Tuning a minibinder against a bacterial glutamine cyclotransferase

The target is a glutamine cyclotransferase from Corynebacterium, or possibly one domain of it. The site is made mostly of loops and mixes exposed aromatic side chains with acidic ones. The structures and binding effects described here are all computed, and only experiments could confirm them.

Target sequence: MPSHTTPALLALLALPLTLMGCSSADSVSDSASSASSSPSLSSSASSGEAAGSDEEGSTTTVERFEANVIERVPFDASLFTQGLEVTPNGEVLVGTGQYGESGIFTLPVGSDSAQQHVGNEDDVFGEGLTQYDSADGPLIWQLSWDSGEAYKYDAESYELLDTVSYPGEGWGLCSVDDSSTLVMSDGTNELRHLDGESFEEQSRVPVTLDGQAVDNINELECVDVEVFANVWFSTDILRIDPATGEVTGIVDASGLENNAEEDPDHVLNGIAHIPDTDEYFLTGKRWPDMYRVSFDPIS

Starting minibinder, 70 residues: PPPIQIGEKVVKVRIEGDEAVFQNLKTKEEEKFPLEEVQDLLEAILEAYKKGDEEKYEELIEKAKEKLGF

Predicted starting complex, target first:
């Protein structure tokens, strides 16, 4: 491969290893979507009170929000963003994808030039990452799309500490506040709950919006007792109760300008909560901008 | 993961039993093909993508367009 080639994103088959094995079991998962202009994922515009006589009170309406842009800052357009978090020092931590260029990067807010700390092997497509406060100190977990592996790094030195296996694809990852639980997406309509020390799967929940399965769950951010998720090929961001998988809110992020070089996959992806605030950073794959936003109720 | 553009369609492919299911990521419409009819082509496309062989990738995408009727 040419040393400076970053091919424009290619529409590539989301073919996990199962296609190459031709023996796909039930573990084959759908790829996520973060479409830049996909239709709304909502199943209903009205409240569900019409038929609620036999329930514990009325069906709760999914709350609606818009991503209100507070500030647009430069970002590093070379990054194929698959994971996004804010570090304790206030920098942006980015996990990136694409074979031959995947890694872990940091950059100050407002910089357009990231520092690389980890370079994944050329045959690894990096995916989501999360910071985790382990019993032995802070670390970072990183997923891979199709290697069936997650990588554990020291959060201060970025030394690779361990490699673990998991079935199927890996997409998004976040660490539940004040807990040893990680939440993982794999492009399907499910969230996996993992032990943050061992990476062992503890349970799964289906993601539903008004009882309808929501497919293509992508990048994740855990905030308090909630999960925010990108949906691949959508500009809606879902707020999900990780215990039940129920969507409790929908954030319309379609107002964020996509200034990336044209490509089908240069879509909205990346959600980082800004500690001690109600604000977030949002960006996308190969985006030259990052947006500081609040999620404002639409009513 | 990257989506796949075949003609005007941008798709995700999954396996269900003995079928390959092509989901249009913009419309959510699905088309199914017998896996045995498309598997070799799909594997070749992924291999070309992993190697960064753009010329081969585009050649294989054109074959996919014809074979699938996209």
């Amino acid at each position: 491969m040419p040393s400076h080639t970053t091919p424009a994103l290619l529409a590539l088959l989301a073919l996990p290893l199962t296609l190459m094995g031709c023996s796909s079991a039930d573990s084959v998962s759908d790829s996520a979507s973060s479409a830049s202009s996909s239709p709304s994922l909502s199943s209903s515009a009205s409240s569900g009170e019409a038929a609620g006589s036999d329930e514990e009170g009325s069906t709760t309406t999914v709350e609606r929000f818009e991503a209100n842009v507070i500030e647009r800052v430069p970002f590093d357009a070379s990054l194929f963003t698959q994971g996004l978090e804010v570090t304790p020092n206030g920098e942006v931590l980015v996990g990136t994808g694409q074979y031959g260029e995947s890694g872990i990067f940091t950059l100050p807010v407002g910089s357009d030039s990231a520092q690389q700390h980890v370079g994944n092997e050329d045959d690894v497509f990096g995916e989501g990452l999360t910071q985790y406060d382990s019993a032995d100190g802070p670390l970072i977990w990183q997923l891979s799309w199709d290697s069936g592996e997650a990588y554990k790094y020291d959060a201060e030195s970025y030394e690779l500490l361990d490699t673990v296996s998991y079935p199927g694809e890996g997409w998004g990852l976040c660490s539940v506040d004040d807990s040893s639980t990680l939440v993982m997406s794999d492009g399907t309509n499910e969230l996996r709950h993992l032990d943050g020390e061992s990476f062992e799967e503890q349970s799964r929940v289906p993601v539903t919006l008004d009882g309808q399965a929501v497919d293509n769950i992508n990048e994740l951010e855990c905030v308090d007792v909630e999960v925010f998720a990108n949906v691949w090929f959508s500009t809606d961001i879902l707020r999900i109760d990780p215990a039940t998988g129920e969507v409790t809110g929908i954030v319309d992020a379609s107002g964020l300008e996509n200034n990336a070089e044209e490509d089908p996959d240069h879509v909205l992806n990346g959600i980082a909560h800004i500690p001690d605030t109600d604000e977030y950073f949002l960006t996308g794959k190969r985006w030259p901008d990052m947006y500081r936003v609040s999620f404002d109720p639409i009513s | 993961p990257p989506p796949i553009q075949i003609g005007e369609k941008v798709v995700k492919v999954r396996i269900e039993g003995d079928e390959a299911v092509f989901q249009n990521l913009k419309t959510k419409e699905e088309e199914k093909f017998p896996l045995e009819e498309v598997q070799d082509l799909l594997e070749a496309i992924l291999e070309a993508y992993k190697k960064g062989d753009e010329e081969k990738y585009e050649e294989l995408i054109e074959k996919a367009k014809e074979k699938l009727g996209f």

In the starting model, the binder's first residues lie against the target's F125, W145, W171, W232 and F233. Its strands meet the target's D215 and N216, and its first helix reaches the target's Y99. Each mutant is built from the working design, the best so far, and compared with it.

If the binder had I swapped to M at position 4, would it lose grip on the target? Yes, its predicted grip loosens greatly. The binder's I4, in the first strand, only grazes the target's A14, yet the mutant finds no reliable placement. That faint contact does not explain the loss. Branched isoleucine may support the strand better than flexible methionine.

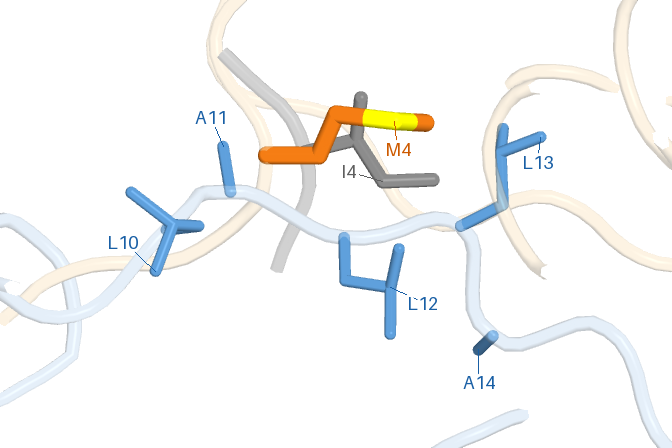
I to M at position 4, overlaid on the earlier pose near target L10 to A14, with the old side chain gray, the new one orange and target residues blue. Dashes in these pictures mark polar contacts in a single prediction; the text goes by what most predictions agree on, which may be fewer bonds.

How does a mutant with Y to M at position 49 and F to W at position 70 stack up against the working design? Far behind it in predicted binding. In the first helix, the binder's Y49 rests against the target's L12 and Y99 and hydrogen-bonds to its Q98, while the terminal F70 has no lasting contact. The mutant cannot be placed with confidence, and neither swap can be blamed separately.

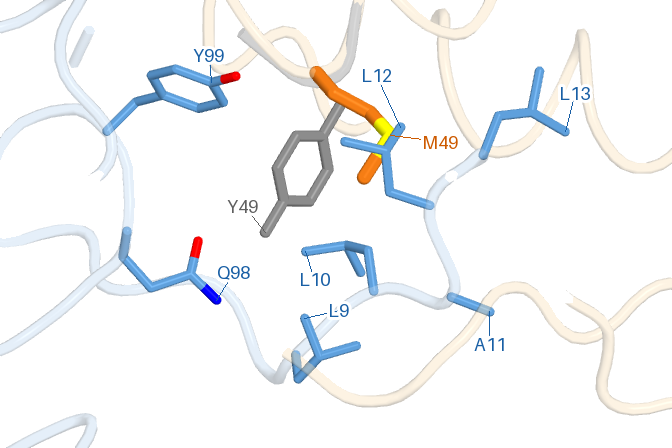
Y to M at position 49, overlaid on the earlier pose near target L12, Q98 and Y99.

What is the likely effect of F to H at position 22? Likely a large loss in binding. The binder's F22, in the third strand, makes no regular contact with the target, and the mutant has no dependable pose. With the interface offering no explanation, one possibility is that polar histidine unsettles the binder's own fold.

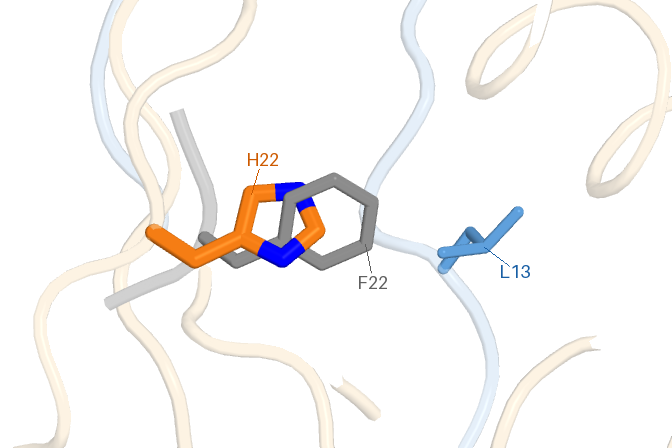
F to H at position 22, overlaid on the earlier pose near target L13.

Suppose Q to R at position 5 and E to F at position 43 are introduced. What happens to binding? It probably weakens a great deal. The binder's Q5 just brushes the target's P264, and its helical E43 brushes the target's L19 and M20. The mutant's placement is uncertain, and such light contacts do not reveal why.

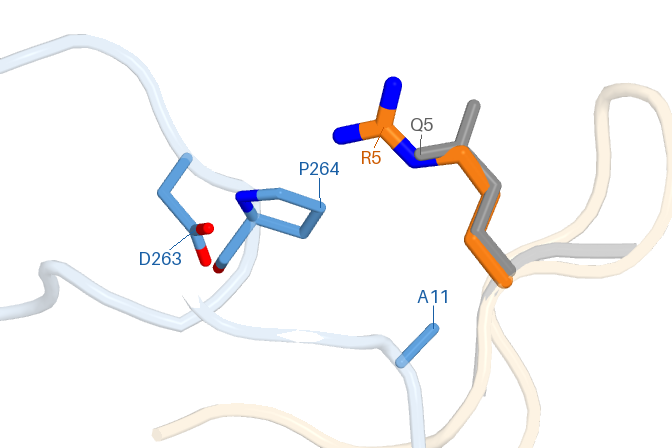
Q to R at position 5, overlaid on the earlier pose near target A11, D263 and P264.

Is the binder worse than the working design after Y to F at position 57? Yes, it is predicted to bind far worse. The binder's Y57 sits in the second helix without a stable target contact. The swap removes only a hydroxyl, yet no convincing pose remains, a result the contacts leave unexplained.

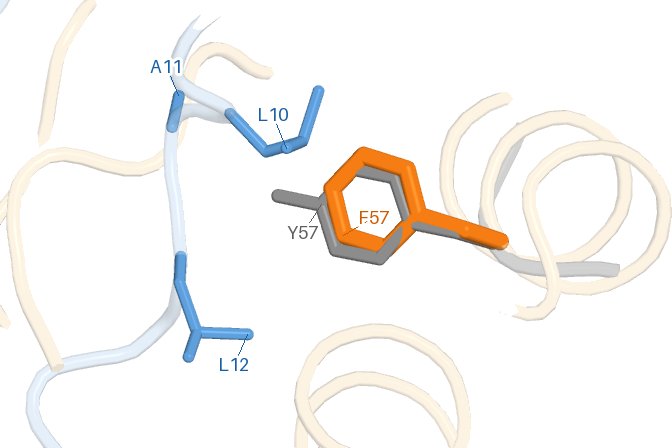
Y to F at position 57, overlaid on the earlier pose near target L10, A11 and L12.

Is K to R at position 12, together with K to M at position 28, harmful or helpful? Helpful to predicted binding. In the second strand, the binder's K12 forms a salt bridge with the target's D215, hydrogen-bonds to N216 and leans on W232. In a shifted pose, R12 keeps all of this, reaches the target's W171 and hydrogen-bonds to the backbone of its G187. Arginine's flat, charged tip suits a place lined with both rings and hydrogen-bond acceptors. The binder's M28 only skims the target's N216, so arginine is the likelier contributor, though it is not tested alone. Both swaps enter the working design.

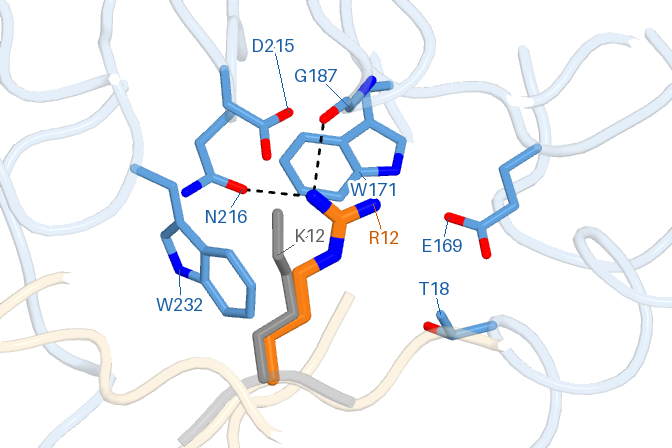
K to R at position 12, with target W171, G187, D215, N216 and W232.

With K to I at position 9 and R to N at position 12, would the binder lose grip? Yes, its modelled grip loosens sharply, and no trustworthy pose is found. The binder's K9 has no lasting target contact, whereas its R12 links the target's W171, G187, D215, N216 and W232. Short, neutral asparagine cannot form the salt bridge and probably cannot span that group, although the swap at position 9 may also matter.

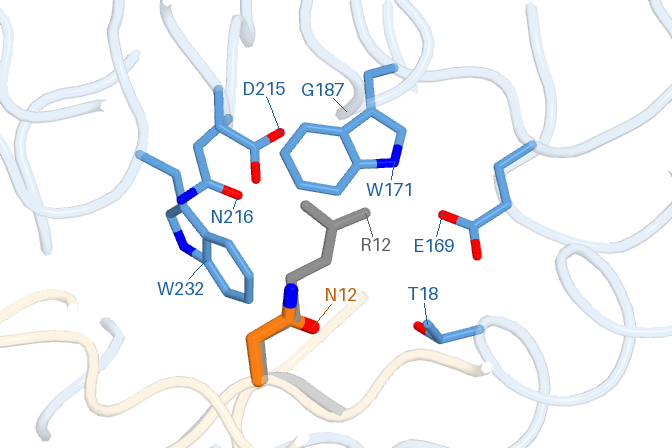
R to N at position 12, overlaid on the earlier pose near target W171, G187, D215, N216 and W232.

How does a mutant with L to I at position 46 and E to K at position 58 compare with the working design? It falls behind in predicted binding. The binder's L46 lightly touches the target's Y99, while I46 settles against the target's L13. Position 58 has no steady contact before or after. The pose moves and the binder's R12 loses its salt bridge to the target's D215, which may outweigh the new hydrophobic contact.

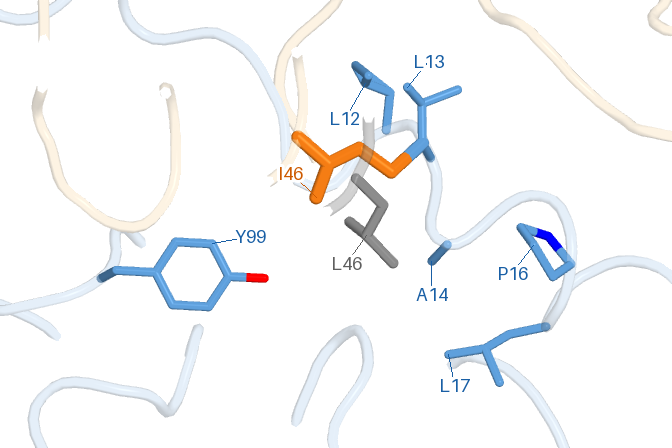
L to I at position 46, with target L12, L13 and Y99.

What is the likely effect of P to A at position 3? Likely a gain in binding. The binder's P3, in the first strand, lies against the target's W232, F233 and D265. A3 stays against both rings and makes a backbone hydrogen bond to D265, plausibly because alanine fits the same small space while supplying the backbone NH that proline lacks. As the pose adjusts, the binder's P1 also gains a backbone hydrogen bond to the target's K285. The working design takes up this swap.

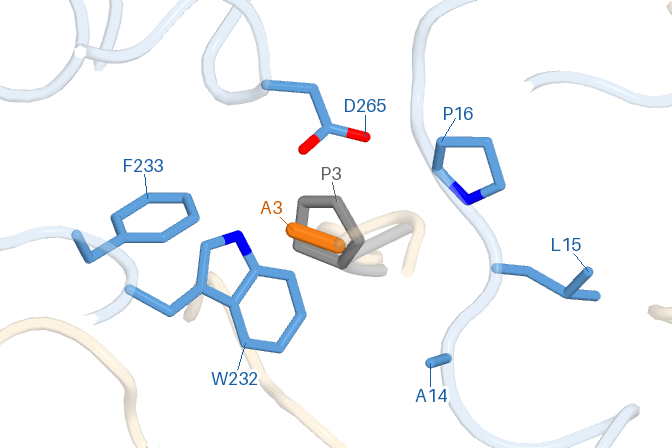
P to A at position 3, with the old binder overlaid on the new pose near target W232, F233 and D265.

Suppose the binder receives Q to F at position 5 and K to W at position 50. What becomes of its binding? It probably weakens severely. The binder's Q5 only grazes the target's P264, whereas F5 presses against F233, P264 and D265. At binder position 50, both lysine and tryptophan lie against the target's Y99. The mutant takes a different pose, which suggests that one or both new rings fit the previous arrangement poorly.

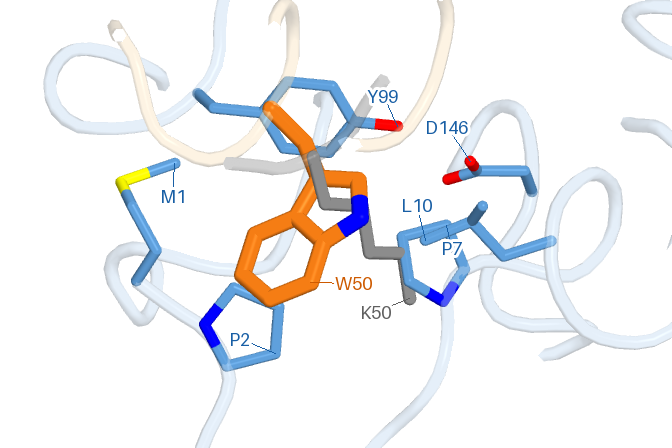
K to W at position 50, with target Y99 and D146.

Does L to W at position 25 make a worse binder than the working design? Yes, it is expected to bind worse. From a loop, the binder's L25 nestles against the target's W232 and F233. W25 keeps F233 but trades W232 for the target's S31, and the binder's V10 loses its contact with F233 as the pose moves. Tryptophan seems too bulky for a space that leucine fills well.

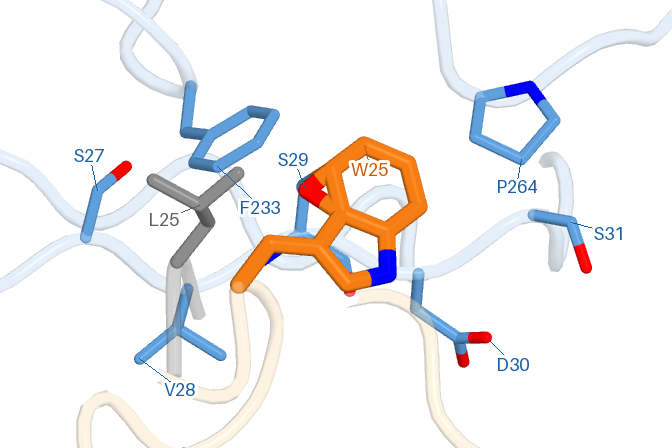
L to W at position 25, with target S31, F233 and P264.

Is A to F at position 3, paired with L to M at position 42, harmful or helpful? Very harmful to predicted binding. The binder's F3 touches the target's W232, F233, P264 and D265, but lacks alanine's backbone hydrogen bond. The binder's L42 rests on the target's L12 and L13, while M42 has no steady partner. In the shifted pose, the binder's V10 also leaves the target's P264. The large ring may push the strand out of position, though either swap could contribute.

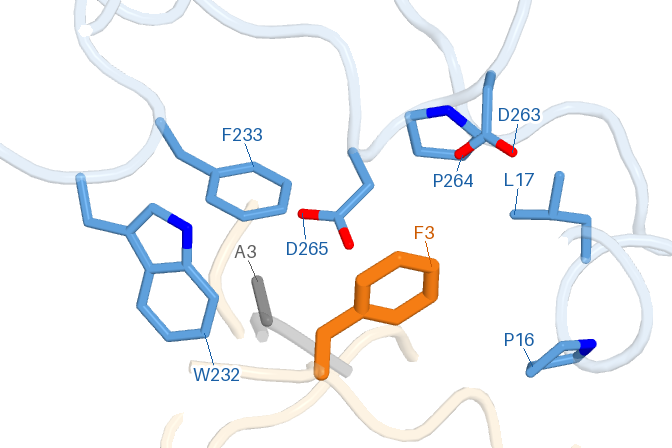
A to F at position 3, with target W232, F233, P264 and D265.

If Y to M at position 49 is combined with K to A at position 56, does the binder lose grip? No, its predicted grip tightens. The binder's Y49 touches the target's L19 and Y99 and hydrogen-bonds to its Q98, while M49 keeps only Y99. Position 56 has no regular contact either way. The pose shifts and the binder's L46 now sits firmly against Y99, so the helix may seat better. Methionine at position 49 fared badly earlier, with another partner swap and in another background, so it cannot take the credit alone. Both swaps are carried forward.

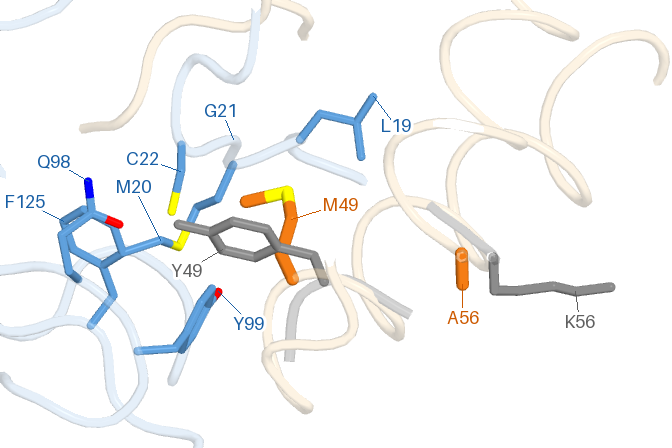
Y to M at position 49 and K to A at position 56, with target L19, Q98, Y99 and F125.

How does a mutant with E to V at position 58 stack up against the working design? Roughly level in predicted binding. The pose moves, but neither side chain at this second-helix position holds a contact with the target. The working design keeps its glutamate.

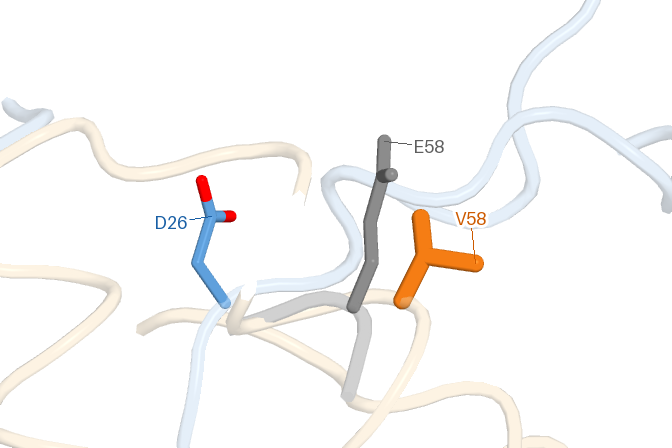
E to V at position 58, with target D26.

The best design overall carries P to A at position 3, K to R at 12, K to M at 28, Y to M at 49 and K to A at 56. It is predicted to bind far better than the start, with a confidently modelled interface.

Final sequence: PPAIQIGEKVVRVRIEGDEAVFQNLKTMEEEKFPLEEVQDLLEAILEAMKKGDEEAYEELIEKAKEKLGF

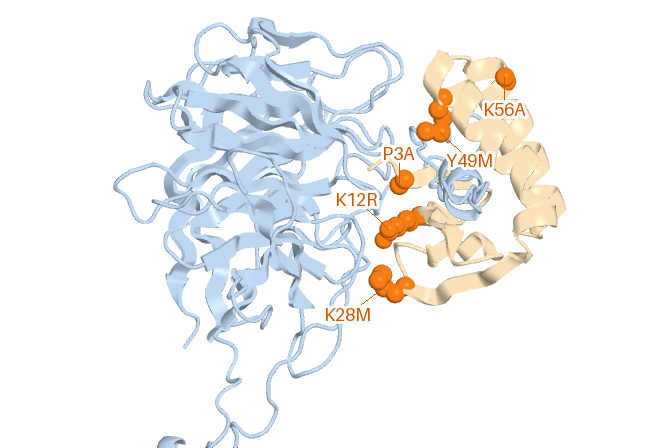
The final complex, with the target pale blue, the binder pale orange and side chains that differ from the start as orange spheres.

Against this target, the predictions favor compact nonpolar side chains on the exposed rings. The binder's P1 and P2 cover the target's F125, W145 and W171, while its A3, V10 and L25 gather around the target's W232 and F233. Position 3 does best small, with its backbone free to bond to the target's D265. Position 12 appears to need a long, positive side chain, preferably arginine, at the target's D215 and N216, supported by hydrogen bonds from the binder's Q23. In the first helix, the binder's L46, M49 and K50 surround the target's Y99, with K50 also pairing with the target's D146.

The predictions argue against tryptophan at binder position 25 and, less certainly because the swaps come in pairs, against large rings at 3, 5 and 50 or a short, neutral residue at 12. They also favor leaving the binder's I4, F22 and Y57 alone, even though these make little or no contact with the target.